# Mutating an antibody Fv against an archaeal PIN domain protein

Our target is a PIN domain-containing protein from the DPANN group.

Target sequence: MTSYYVDTCIYLNLWKKEVDESGNKLWESAKNFFEKAENEEAIIYYSGFLLKELIFLLTTEEYLQKKELFDSSLNFKKTILSKEEYELAKSISKANKQLSFYDVIHILLAKKTNSILVTRDRILIQLSKDYSVEARKPEDL

Starting Fv, with heavy (H:) and light (L:) chains each numbered sequentially: VH: EVQLEESGGGLVTPGGSLRLSCAASGYTVNYGRRSWVRQTPEKRLEWVAFINTALEYKSYPDTVKGRFTISRDDAKNTLYLQMSSLQSEDTAMYYCTRTKGKVDVYWGRGTTLTVSS VL: QAVVTQESALTTSPGETVTLTCRSSTGAVANVRSVNWVQEKPDHLFTGLIGATNKRHAGVPVRFSGSLIGGKAALTITGAQTEDEAIYFCALQYGVRWVFGGGTKLTVL

Co-folded model of the target and the binder:
């Protein structure tokens, strides 16, 4: 059974209809990934920290609309960061300036759930290997 | 409570086209999964269209793929089913459904499509 | 593809416990994502009863319960009432696809 932990940027690719500078439709890649994951009957993990990022990046109205995805979908499951994992994430982000605190949290939660981390941040993909986490772009899945 | 009302059914000849509508009222947050289900004269239920509004994708069984299109108008809180190349086996009572939370599925009262020469 | 099979008809009496079953041609029902149960009463009135295999729809009486038994989905009515006379459909979720059973006509005499 395949499971994924999906980075905030992938949800924004979809919801903000993002296109990169070369004209690639990032929103379409994200849509195709989510449809494929549902047809595979995969589990998609999310966290309170992912929700906090969405609260910051979306308007209140947008957030309430999109949060229903997590509340109404059977294949979306919440994962929780322990106190010990939280302190570890602080230490890692201090030691590695290329990873934000939230990036480290996403890596640790993907590891905890044995999930593929879905992101398009190349630095995050590269550095996830140091934590034994496979990270891939939605179009590469 | 969520209430769903279908409309737009009627009599159509084979090869014809028709659009069904489903108006929602009550608790009508436009985030849930929505679908069209039909009941044939033999009383069999068949799923014919699905839209995941939050993830913005649509799905259809092979029997109607390419002929039916599900869509929505969020301002009117209305779901649509555009049907083309209609065949006699498409004769059925058509229902819209909508989820609330992970469990609750609401059904409309249905609208009848008859495809006959 | 998958064929979903239900009893064509069952008869019970008020106060009795009755169990309706739902079987998949592709194997044990535990392998599907979700089982839904819906009730049809006269004049095409469809009411959702059970979603997510064993979770009651809001407002559904506690006498209705969903479960998995011996590789089948089951709808159990504990203490059947005369108003429970209806046709009951199960629907099995295979990814984005839903496959309905043929329906069970429950008579309460």
């Amino acid at each position: 059974m395949t499971s994924y932990y999906v980075d905030t940027c992938i949800y924004l690719n979809l919801w903000k209809k993002e296109v990169d500078e070369s004209g690639n439709k990032l929103w379409e890649s994200a849509k195709n990934f989510f449809e494929k994951a549902e047809n595979e009957e995969a589990i998609i993990y999310y966290s309170g920290f992912l929700l906090k990022e969405l609260i910051f990046l979306l308007t209140t109205e947008e957030y309430l609309q999109k949060k229903e995805l997590f509340d109404s979908s059977l294949n979306f499951k919440k994962t929780i960061l322990s106190k010990e994992e939280y302190e570890l994430a602080k230490s890692i982000s201090k030691a590695n300036k290329q990873l934000s605190f939230y990036d480290v949290i996403h890596i640790l939660l993907a590891k905890k759930t044995n999930s593929i981390l879905v992101t398009r941040d190349r630095i995050l993909i590269q550095l996830s290997k140091d934590y034994s986490v496979e990270a891939r772009k939605p179009e590469d899945l | 409570e969520v209430q769903l009302e279908e409309s737009g059914g009627g009599l159509v000849t084979p090869g014809g086209s028709l659009r069904l509508s489903c108006a929602a009222s009550g608790y009508t947050v436009n985030y849930g999964r929505r679908s069209w289900v039909r009941q044939t004269p033999e009383k069999r239920l068949e799923w014919v269209a699905f839209i995941n509004t939050a993830l913005e994708y649509k799905s259809y069984p092979d029997t109607v793929k390419g002929r039916f299109t599900i869509s929505r108008d969020d301002a009117k809180n209305t779901l649509y089913l555009q049907m083309s190349s209609l065949q006699s086996e498409d004769t059925a009572m058509y229902y819209c459904t909508r989820t609330k939370g992970k469990v609750d599925v609401y059904w409309g009262r249905g609208t009848t499509l008859t495809v006959s020469s | 593809q998958a064929v979903v099979t239900q009893e064509s008809a069952l008869t019970t009496s008020p106060g009795e416990t009755v169990t309706l079953t739902c079987r998949s041609s592709t194997g044990a029902v535990a392998n599907v994502r979700s089982v839904n149960w819906v009730q049809e009463k006269p004049d095409h009135l469809f009411t959702g009863l059970i979603g997510a295999t064993n979770k009651r729809h809001a407002g559904v009486p506690v006498r209705f319960s969903g479960s998995l038994i011996g590789g089948k989905a089951a709808l159990t009515i504990t203490g059947a009432q005369t108003e429970d006379e209806a046709i009951y459909f199960c629907a099995l979720q295979y990814g984005v696809r839903w496959v309905f059973g043929g329906g069970t006509k429950l008579t309460v005499l």

Every structure and outcome here is a computed prediction, unchecked by experiment.

## L:R33K

We assess L:R33K, and the binder is predicted to underperform the running best, our starting design. In CDR-L1, the arginine forms a salt bridge with the target's E38, hydrogen-bonds to its backbone, and lies against E38 and E41. Lysine keeps only the salt bridge. So charge is probably just part of the job: arginine's broad, flat tip can also donate hydrogen bonds in several directions. We keep it.

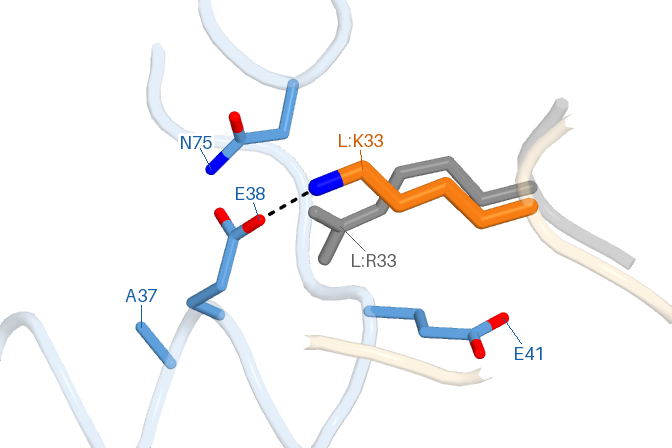
L:R33K near the target's E38 and E41, with the old side chain gray, the new one orange and target residues blue. Here and below, any dashes link polar atoms that lie close in one sampled model; only those that persist from model to model count as bonds in the text.

## L:R33A

Next to the running best, the L:R33A variant is predicted to bind the target far worse. The model cannot place it reliably, so we have no new contacts to read. Alanine has neither the charge nor the reach to engage the target's E38 and E41, which plausibly explains why it fares worse than lysine. Arginine stays.

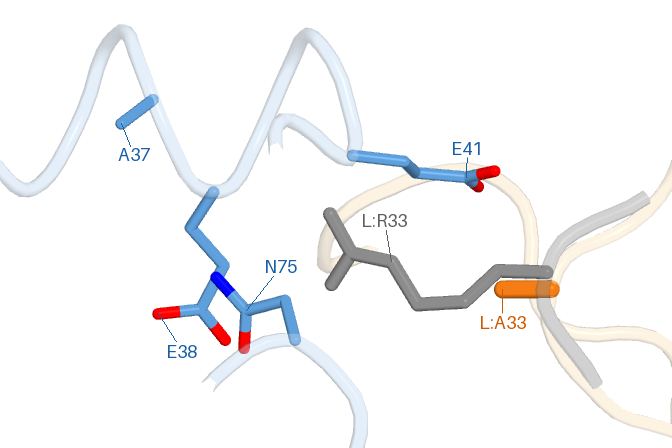
L:R33A with the target's A37, E38, E41 and N75.

## H:F50Y

For H:F50Y, the model expects binding to hold. This CDR-H2 phenylalanine only grazes the target's E38, and tyrosine's hydroxyl adds a hydrogen bond to it. Elsewhere, H:R33 picks up the target's S73 and N75, and H:E56 forms a salt bridge with K66, while L:R33 stops packing against E38. Why no net gain? The contacts don't settle it, though a new hydrogen bond often just replaces one to water. We stay with phenylalanine.

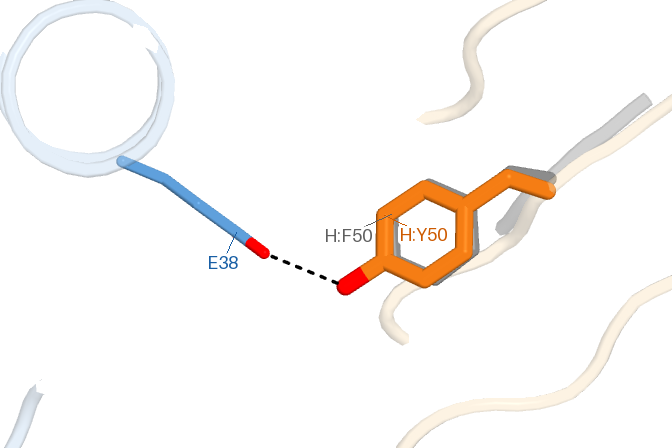
H:F50Y beside the target's E38.

## L:S34E

When L:S34E is introduced, the predicted complex is weaker. This CDR-L1 serine sits at the very edge of contact with the target's L74, and the glutamate variant yields no dependable pose. A longer, charged side chain may be a poor neighbour for leucine, so serine remains.

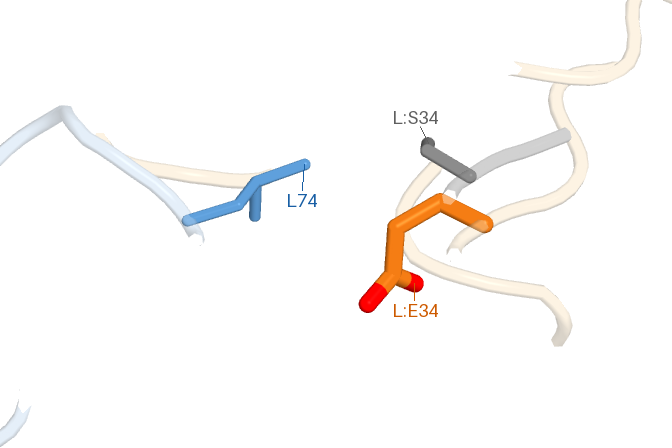
L:S34E beside the target's L74.

## H:K102Y

The model's verdict on H:K102Y is severely impaired binding. In CDR-H3, the lysine lies along the target's D71, S72, S73 and L74, where a helix gives way to a loop. With tyrosine, the model finds no convincing arrangement. A slender, flexible, positive side chain presumably suits this largely polar stretch better than a rigid ring. We keep lysine.

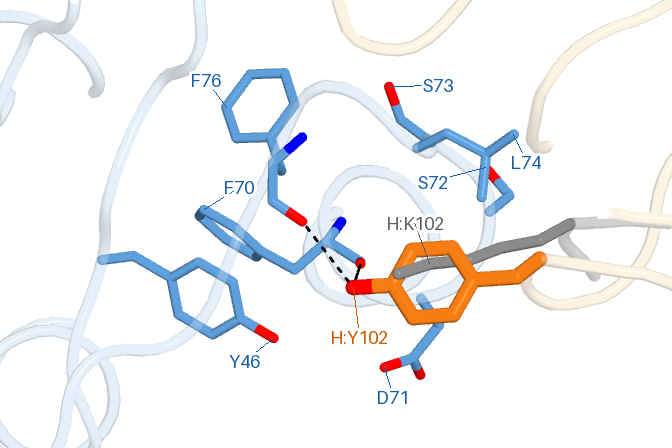
H:K102Y among target residues including D71, S72, S73 and L74.

## L:V96P

We assess L:V96P, and the binder is predicted to perform like the running best. The CDR-L3 valine rests against the target's E38 and N39, with a backbone hydrogen bond to N39. Proline, which has no backbone NH, retains only the E38 contact. H:Y57 also loses its contact with the target's K31 and its hydrogen bond to E38, and L:R33 stops packing on E38, while H:V29 gains contact with E68.

The contacts alone don't explain the tie; perhaps a stiffer loop compensates. Valine stays.

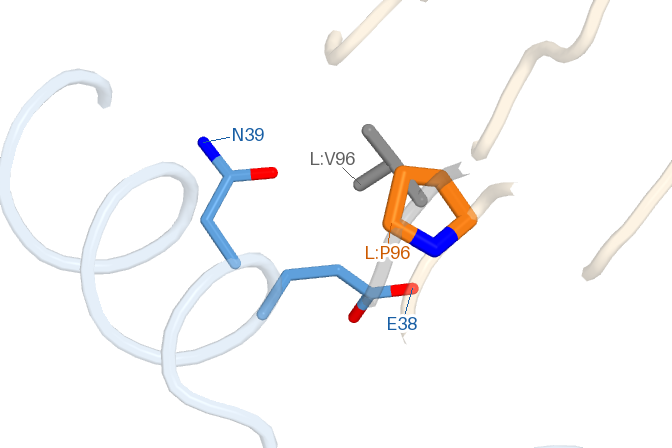
L:V96P with the target's E38 and N39.

## L:G95S

Next to the running best, the L:G95S variant is predicted to bind better. Glycine, here in CDR-L3, offers only a backbone hydrogen bond to the target's E41. Serine keeps it, adds hydrogen bonds to E41 and to the backbone of E38, and touches N75. A small hydroxyl seems well matched to this acidic spot.

The neighbours shift too. L:R33 reaches the target's L74 and the backbone of E41, H:Y57 leaves K31 and moves its hydrogen bond from E38 to N39, and H:K102 stops packing against S73. This variant becomes the running best.

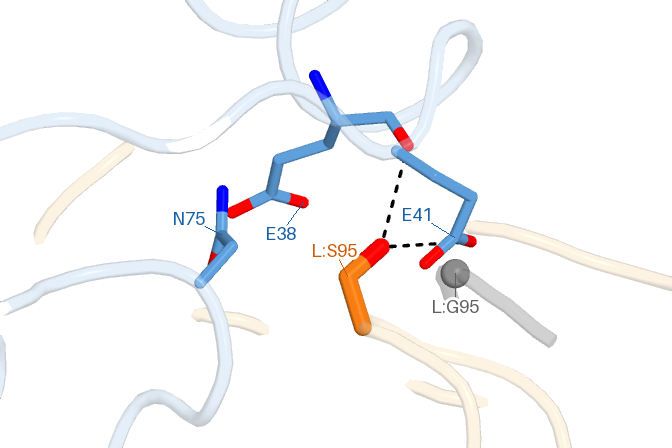
L:G95S with the target's E38, E41 and N75, the old binder laid onto the new pose.

## L:S95R

For L:S95R, the model expects binding to fall sharply. Serine's hydrogen bonds to the target's E38 and E41 give way to a complex the model cannot position with confidence. You might expect arginine to welcome those glutamates, but glycine and serine both do better here, which suggests there is room only for something small. We keep serine.

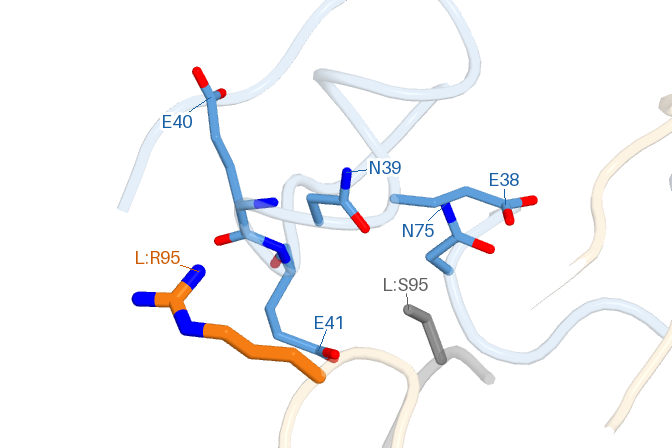
L:S95R near the target's E38, E41 and N75, the variant laid onto the earlier design's pose.

## L:S34G

When L:S34G is introduced, the complex is expected to be weaker. Serine's faint touch on the target's L74 disappears, and glycine makes no consistent contact. Notice what happens elsewhere: L:S95 loses the hydrogen bonds its side chain brought to the target's E38 and E41, along with its contact with N75, which L:R33 now touches. Serine may therefore help hold the light-chain loops in shape, and we retain it.

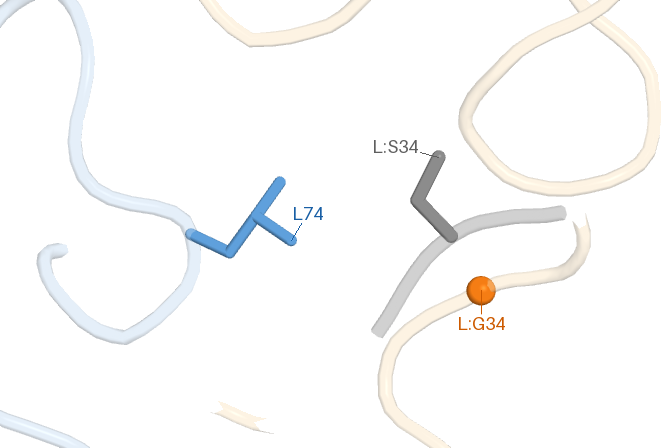
L:S34G beside the target's L74.

## H:L55F

The model's output for H:L55F is greatly impaired binding. This CDR-H2 leucine nestles against the target's F34, L69 and F76, a hydrophobic patch built from two helices and a strand. Phenylalanine is hydrophobic too, yet gives no trustworthy pose. The likely issue is shape, with a larger, flat ring failing to fit where branched leucine does. Leucine stays.

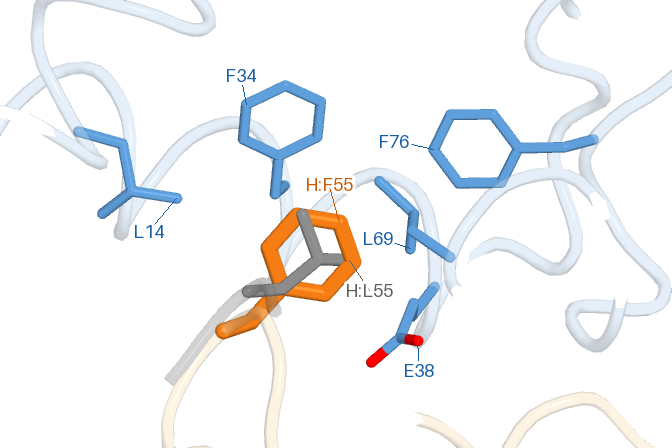
H:L55F among target residues including F34, L69 and F76.

## H:A54I

We assess H:A54I, and the binder is predicted to outperform the running best by a wide margin. Alanine, next door in CDR-H2, makes a backbone hydrogen bond to the target's W15 and touches L69. Isoleucine preserves both and also packs against W15, K66 and E68. It apparently fills space that alanine leaves empty, covering the tryptophan ring and the nonpolar stems of the charged residues.

Meanwhile, H:Y57 returns its hydrogen bond from the target's N39 to E38, and L:S95 packs against E38 instead of bonding to its backbone. We carry isoleucine forward alongside L:G95S.

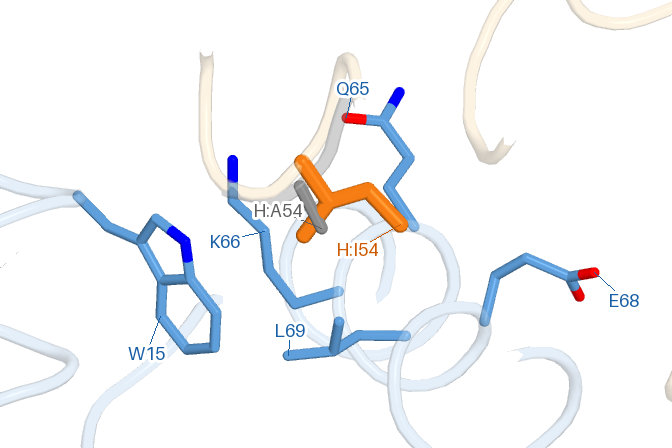
H:A54I with the target's W15, Q65, K66, E68 and L69.

## H:Y57M

Next to the running best, the H:Y57M variant is predicted to bind worse. The CDR-H2 tyrosine lies against the target's helical E35 and E38 and hydrogen-bonds to E38. Methionine keeps the packing but has no hydroxyl to donate. H:N52 also loses its hydrogen bond to E38, and L:S95 its packing there. Tyrosine seems to support a network around this glutamate, so it stays.

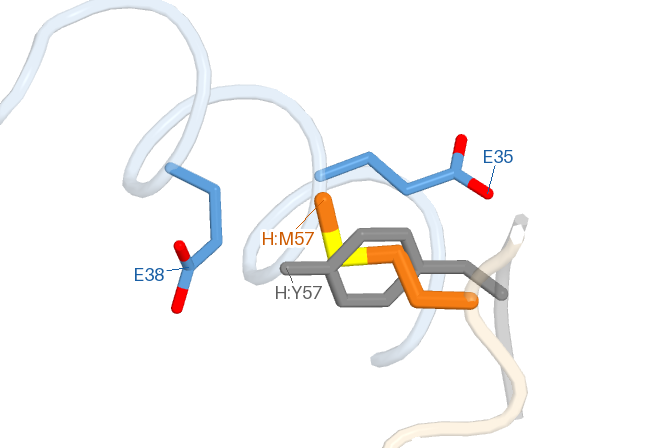
H:Y57M with the target's E35 and E38.

## L:S34T

For L:S34T, the model expects binding to fall. In the running best, serine now packs against the target's L74. Threonine only brushes that leucine, and L:R33 loses its own contact with it. The extra methyl may disturb the loop. With glutamate and glycine also falling short, we infer that this position wants serine's particular size and shape, and we leave it alone.

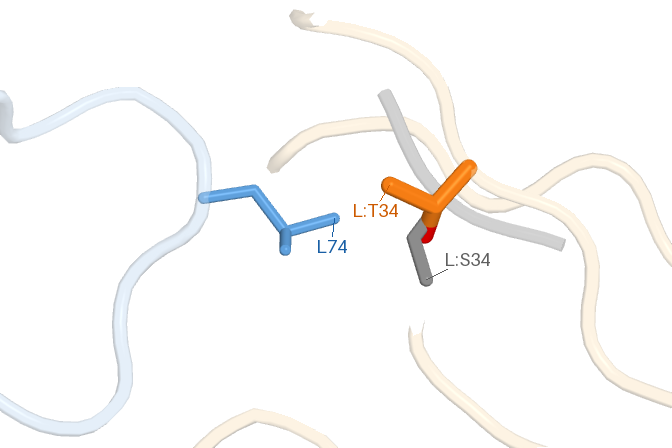
L:S34T beside the target's L74.

## H:T99P

When H:T99P is introduced, the predicted complex is tighter. This CDR-H3 threonine scarcely reaches the target's E68, and proline makes no lasting target contact at all. Elsewhere, H:R33 gains a hydrogen bond to the target's S73. The benefit is presumably indirect, perhaps from proline restraining the loop, though the contacts cannot establish that. We adopt it.

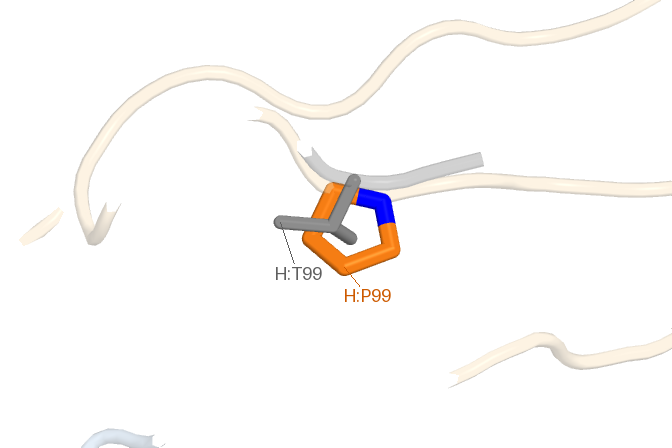
H:T99P, with no target residue close enough to be drawn.

## The overall best design

The best design carries L:G95S/H:A54I/H:T99P. Its interface is modelled with confidence, and it is predicted to bind far better than the starting Fv.

Final sequence: VH: EVQLEESGGGLVTPGGSLRLSCAASGYTVNYGRRSWVRQTPEKRLEWVAFINTILEYKSYPDTVKGRFTISRDDAKNTLYLQMSSLQSEDTAMYYCTRPKGKVDVYWGRGTTLTVSS VL: QAVVTQESALTTSPGETVTLTCRSSTGAVANVRSVNWVQEKPDHLFTGLIGATNKRHAGVPVRFSGSLIGGKAALTITGAQTEDEAIYFCALQYSVRWVFGGGTKLTVL

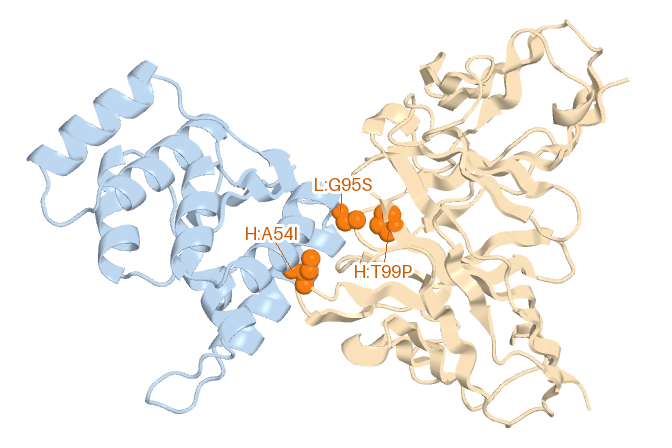
The whole final complex, with the target pale blue, the binder pale orange and side chains that differ from the start as orange spheres.

## What this target wants from a binder

On the hydrophobic surface, the predictions favor branched aliphatic side chains: isoleucine at H:54 against the target's W15 and L69, and leucine at H:55 against F34, L69 and F76.

Around the target's E38 and E41, they favor hydrogen-bond donors of suitable size: tyrosine at H:57, serine at L:95 and arginine at L:33. In the final model, that arginine pairs with E41, while H:R33 pairs with E38. Along the target's D71 to L74, they favor lysine at H:102 and serine at L:34, with proline at H:99 perhaps shaping CDR-H3.

They argue against aromatic rings at H:55 and H:102, a bulky residue at L:95, replacing L:R33 or L:S34, and giving up the tyrosine at H:57. Matching charge or hydrophobicity appears to help only when the side chain also fits.